The starting design is a 64-residue minibinder that rests mainly on its third helix against a bacterial SUMF1/EgtB/PvdO family nonheme iron enzyme.

Target sequence: MACIPGGPFIRGSDDGPDNTRPKSTVWVQTFYMDLHEVTYAQYGACMKAQGCNKARPRYTDYDHPDMPMTGVSWYDSVRYCELQGKRLPSEAQWEKAARGPDGKLYPWGDEPVTCERAIFMDASGRGCGLKKQISKPETGRPWDVGSRPAGVYGLFDMVGNSWEWVDDWYGGSWSKCGADCEGVDPKGPCGGGAKACPGHGSKIVRGGSWYWEAEKATGIYRRHHTPANEPFHHFGFRCAATAEQGTALAGRP

Starting binder sequence: SELLENAKRIIRILALYFTEVEVIKIFKELRKRGIVPKSVDDSPIDNFIELVFYLQWLRGGRRR

The predicted pose of the binder on its target:
């Protein structure tokens, strides 16, 4: 895991989609973040040995050991992280981890996304043109985690490869969410988590994926979906930890 | 509901007659023309489009 130092960062955009608005300063405390999305092999090991929920990708060829695990619900993702002594990141934590403190659009800065920088659908096709060997090669596939350069905090694939669940309930634009999405360590409506949140039926996925175009492959883009992942989509995740959890995980010889 | 059943029919029609790239372009054009207003965020649109893609994949299968 990488240590993401506490402090302010510039959240959202005044030039992006309406639900990324307005741009504002948000504070998060120091936290730890996984370097990679959770892999198919890691999730599989958890299903076999730790009691993770049954889940699988529904398309063929998305089951390579080092590919991001996709096709999980938000609940599956929370359980995996908790069984590792970790948690899902808040949306604020995820966005700071992807963008850094200074409001850059991408982990590498403000230069446009390319297939040398991230895995997405470009002019060559899905997954940066990586074809499947079986039927429907145009669906592409995710790449193994870490196939592209690390970003601002040494994290891989914060933009592209797979969408990543975060803990928050979706509250609309930042102005519509209001106080629940402002201040220090904002957690969104109802403080996030699994408890039903009246008036809020969606969780959030971030970062874009191998399957979608450049406009979604940014640090600001916000997609929301029911936490059960019904209807099914190929979403993945990575875990975060509090400073205390991360120090404990790293501190043993 | 009747709205849900009509949405399912539209998904099936799009899946039969358009490529995945064409479906994306159609929805981008609908938004550009103001048919899908700016106040509607992209997530319901993206979720709808991805169901079209999944249905197209099911018909293609792994092998024939």

All structures and outcomes here are computed predictions, untested by experiment.

Early in helix 3, the binder's S43 and N47 hydrogen-bond to the backbone of a target strand at H224. Binder D46 and E50 lie against the target's W212 and form salt bridges with K216 and R223, respectively, while Y54 and W57 meet the target loop bearing R58 and Y59. From helix 2, E20 pairs with target R126, and K28 with target E213 and E215. Each candidate is made from, and compared with, the current lead, initially this design.

Binder D46 touches the target's W212, K216, Y221 and R223, whereas R62 has no steady partner. What does D46S+R62M do?

It is predicted to be deleterious, and the binder can no longer be placed reliably. Loss of the K216 salt bridge is a plausible cause, though the two substitutions are not tested apart.

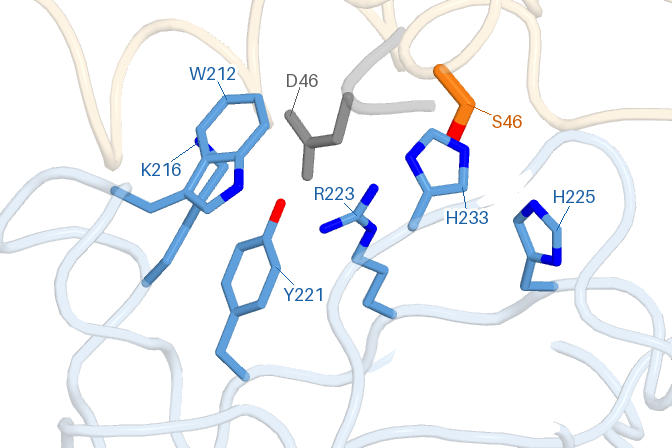
D46S overlaid on the earlier pose near target W212, K216, Y221 and R223, with the old side chain gray, the new one orange and target residues blue. Here and below, any dashes link polar atoms that lie close in one sampled model; a bond that most other predictions lack is treated as absent in the text.

How does Y54F+Q56M fare, given that binder Y54 rests on target R58 and Y59, and Q56 only grazes K136?

This candidate ranks worse, with no dependable pose. Both substitutions remove polar groups near basic target residues, which may matter, but neither can be blamed alone.

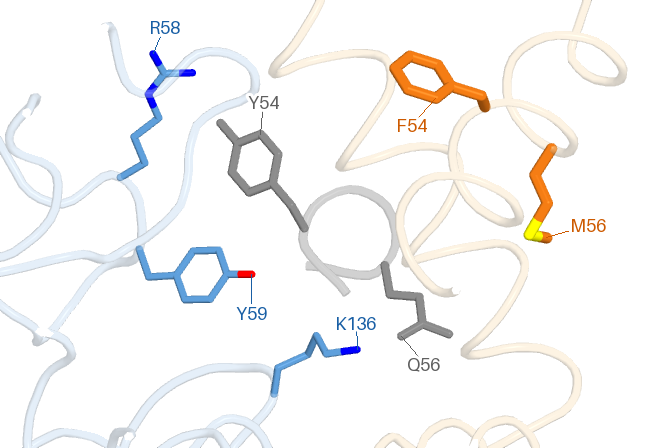
Y54F+Q56M overlaid on the earlier pose beside target R58, Y59 and K136.

F27M+Y54E changes the same tyrosine, along with a helix 2 residue that has no regular target contact. What follows?

The modelled interface improves greatly, and this becomes the current lead. E54 stays against target R58, forms salt bridges with R58 and K136, and hydrogen-bonds to Y59. Elsewhere, binder E20 gains target Y211 and I24 gains W212, while I49 leaves W212. An acid probably suits this basic patch, although M27 may also contribute.

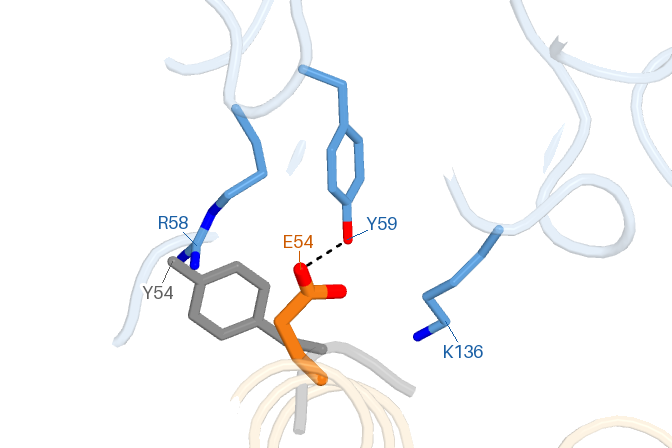
Y54E with target R58, Y59 and K136.

In the current lead, binder D42 just brushes target Y221. What comes of lengthening it with D42E?

The substitution is expected to help and is carried forward with F27M+Y54E. E42 hydrogen-bonds to Y221, presumably because the extra methylene gives it the reach. Binder E50 also gains a hydrogen bond to target W212, while E54 loses its bond to Y59.

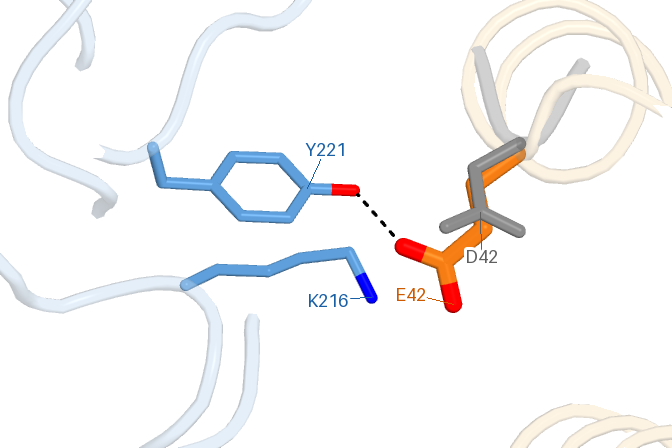
D42E with target K216 and Y221.

What if E42K reverses the charge of the binder residue now bonded to target Y221?

By the model, the candidate is far less likely to bind, and its placement is uncertain. Lysine cannot accept a hydrogen bond as glutamate does, and the target's nearby K216 may repel it.

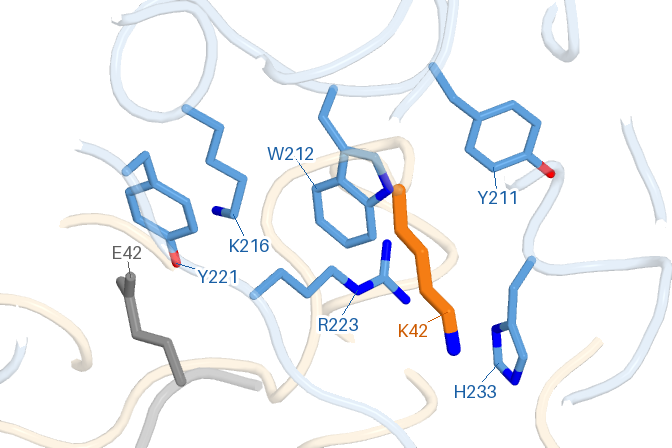
E42K overlaid on the earlier pose, with target residues including K216, Y221 and R223.

On helix 2, binder V21 sits against target M121. How does V21K compare?

It ranks far worse. K21 hydrogen-bonds to the backbone of target D122 and A123, but the binder shifts, and E20 and E50 lose their packing against target Y211 and W212. The new bonds seem a poor trade for the previous fit.

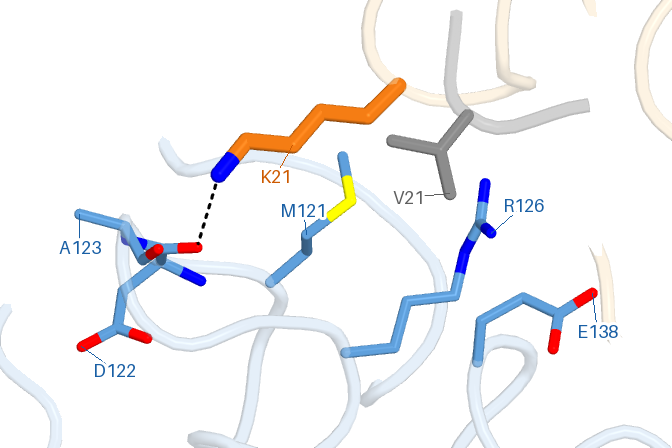
V21K with target M121, D122 and A123.

Binder E50 nestles among target Y211, W212 and H233, hydrogen-bonding to the last two and pairing with R223. What is the effect of E50L?

The modelled interface deteriorates sharply. Leucine still touches Y211 and H233 but makes none of the polar links, suggesting that this site needs the carboxylate despite its aromatic lining.

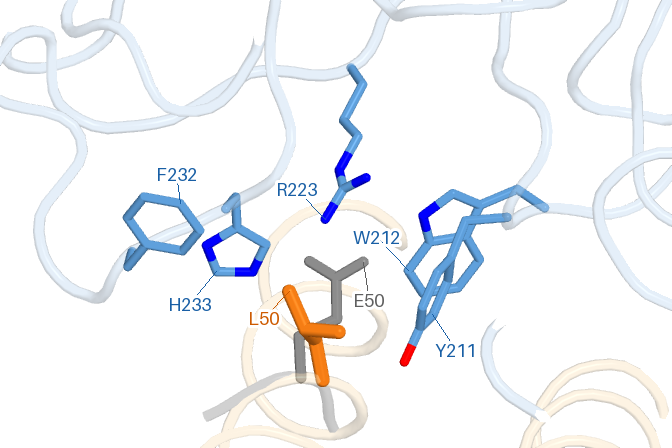
E50L with target Y211, W212, R223 and H233.

What happens with T19Y+V21Y, which replaces a binder loop residue lacking steady contacts and the valine on target M121?

The pair is expected to hurt considerably. Y19 finds no partner, and Y21 gives up M121 for a glancing contact with target R126. The ring may be too bulky for valine's place, though Y19 could share the blame.

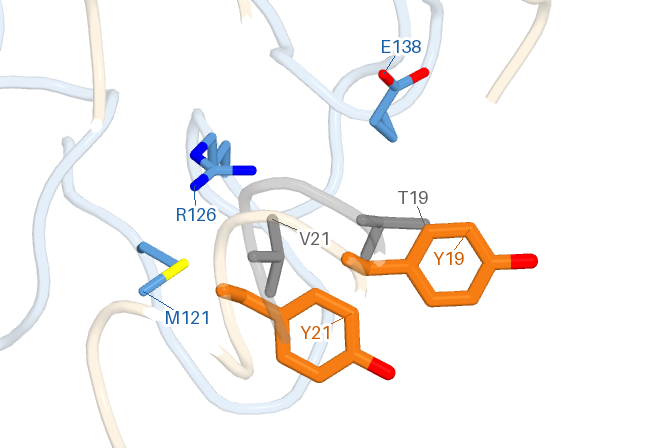
T19Y+V21Y with target M121, R126 and E138.

Binder S43 lies along target R223 and H224, bonding to the H224 backbone, and W57 leans on K136. Where does S43D+W57Y rank?

It ranks far worse, and no trustworthy pose emerges. Aspartate might disrupt serine's close fit to the strand, or tyrosine might cover K136 less well; the effects cannot be separated.

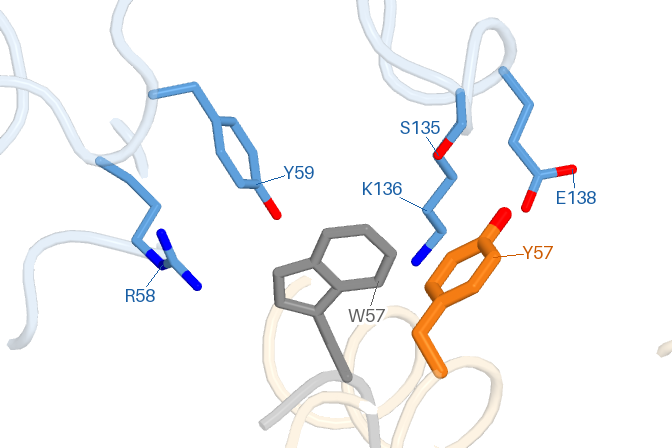
W57Y overlaid on the earlier pose near target R58, Y59 and K136.

Binder E54 now pairs with target R58 and touches F232. Does shortening it with E54D matter?

Yes, the change is predicted to be deleterious. D54 keeps the R58 salt bridge and adds a hydrogen bond to target Y59, but both it and binder L51 lose F232. Length therefore seems to count alongside charge.

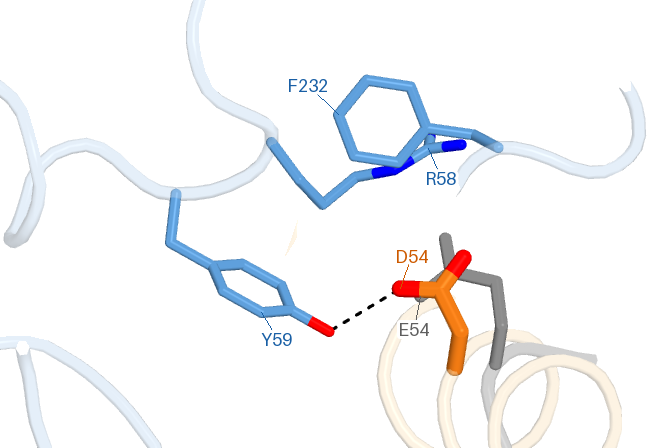
E54D with target R58, Y59 and F232.

What does N47H bring, where the binder's asparagine hydrogen-bonds to target R223 and the H224 backbone and touches H225 and H233?

The model makes binding much less likely. Histidine keeps all those partners, so its own contacts do not explain the drop. Binder P44 and L51 lose target H224 and F232, perhaps reflecting crowding, though other contacts appear.

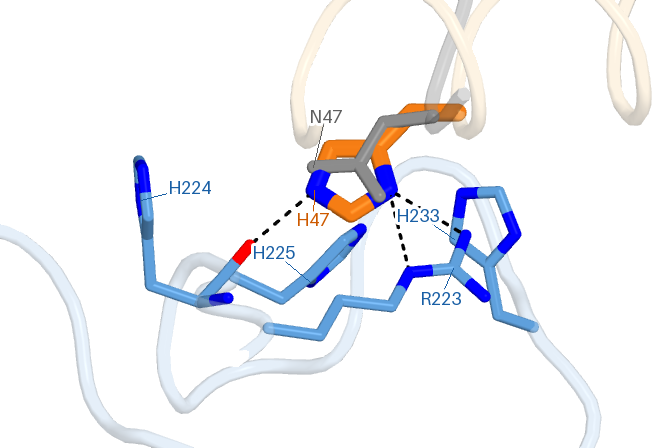
N47H with target R223, H224, H225 and H233.

Near the start of helix 3, binder P44 rests against target H224. How does P44I turn out?

It ranks worse. Isoleucine still meets H224, but binder E50 loses its hydrogen bond to target H233, and L51 and E54 leave F232. Proline's rigidity may help position the helix.

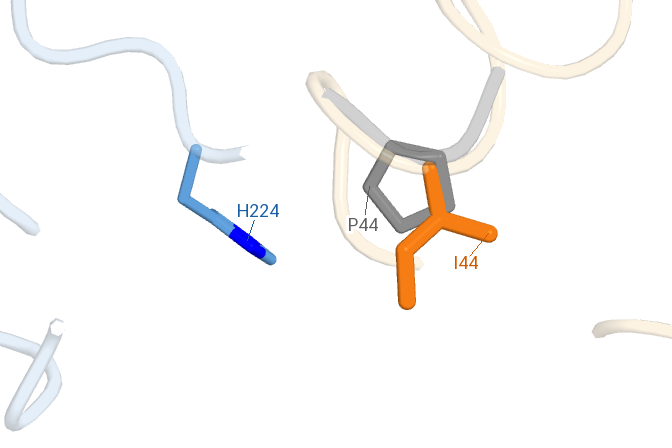
P44I with target H224.

E42L+N47G alters the binder's links to target Y221 and to R223, H224, H225 and H233. What is the result?

The pair is predicted to be strongly deleterious, leaving the pose unresolved. Neither new residue offers side-chain hydrogen bonds, and glycine may loosen the helix, but each one's share is unknown.

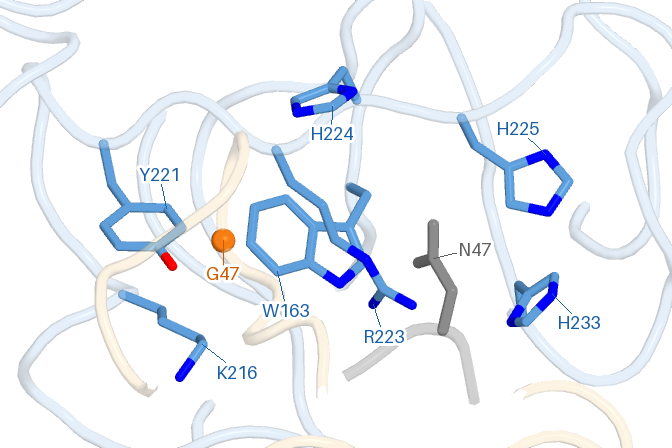
N47G overlaid on the earlier pose near target R223, H224, H225 and H233.

Binder D46 touches target W212 and pairs with K216, while E54 engages R58 and F232. What about D46N+E54Y?

The modelled interface deteriorates greatly, with no reliable placement. Neutralizing D46 and restoring the original tyrosine removes two acids that formed salt bridges, and either loss or both could be responsible.

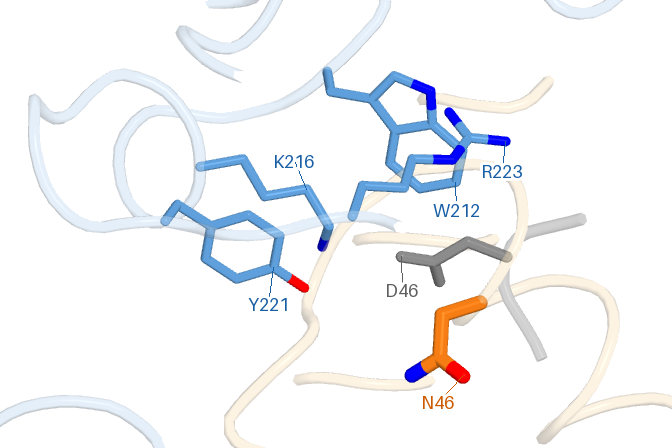
D46N overlaid on the earlier pose near target W212, K216, Y221 and R223.

How does the binder respond to V21K+E42V, which changes its contacts with target M121 and Y221?

This candidate ranks far worse and cannot be positioned with confidence. V21K alone is already expected to hurt badly, so little can be inferred about E42V.

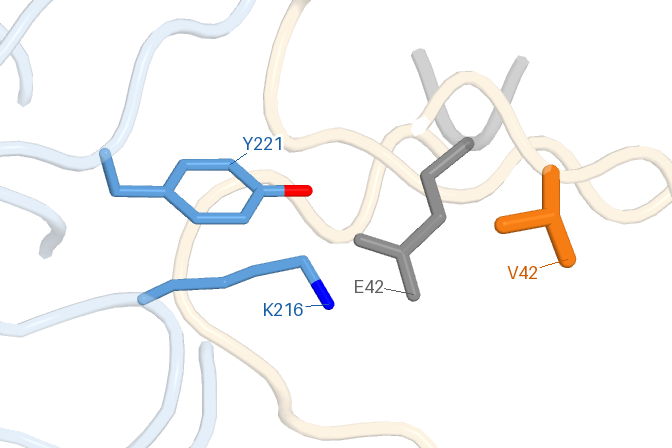
E42V overlaid on the earlier pose beside target K216 and Y221.

The best design overall carries F27M+D42E+Y54E. It ranks far better than the start, and its interface is confidently predicted.

Final binder sequence: SELLENAKRIIRILALYFTEVEVIKIMKELRKRGIVPKSVDESPIDNFIELVFELQWLRGGRRR

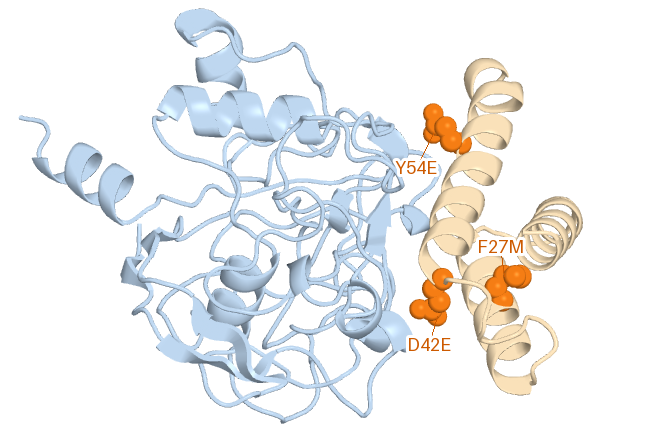
The whole final complex, with the target pale blue, the binder pale orange and side chains that differ from the start as orange spheres.

Against this target, the predictions favor a helix with well-placed acids: E42 reaching target Y221, D46 facing K216, E50 linking R223, W212 and H233, and E54 meeting R58 and F232. Glutamate is preferred to aspartate at binder positions 42 and 54, while the case for D46 rests on its contacts and on paired substitutions. Along the target strand, the predictions favor keeping the binder's compact S43, P44 and N47. Nonpolar support comes from binder V21 on target M121, I24 on W212, L51 on F232 and W57 on K136, with E20 and K28 adding salt bridges to R126 and E215. By the model, the things to avoid in the binder are lysine at 21 or 42, leucine at 50, isoleucine at 44 and histidine at 47, and probably also a large ring at 21 or loss of the acid at 46 or 54.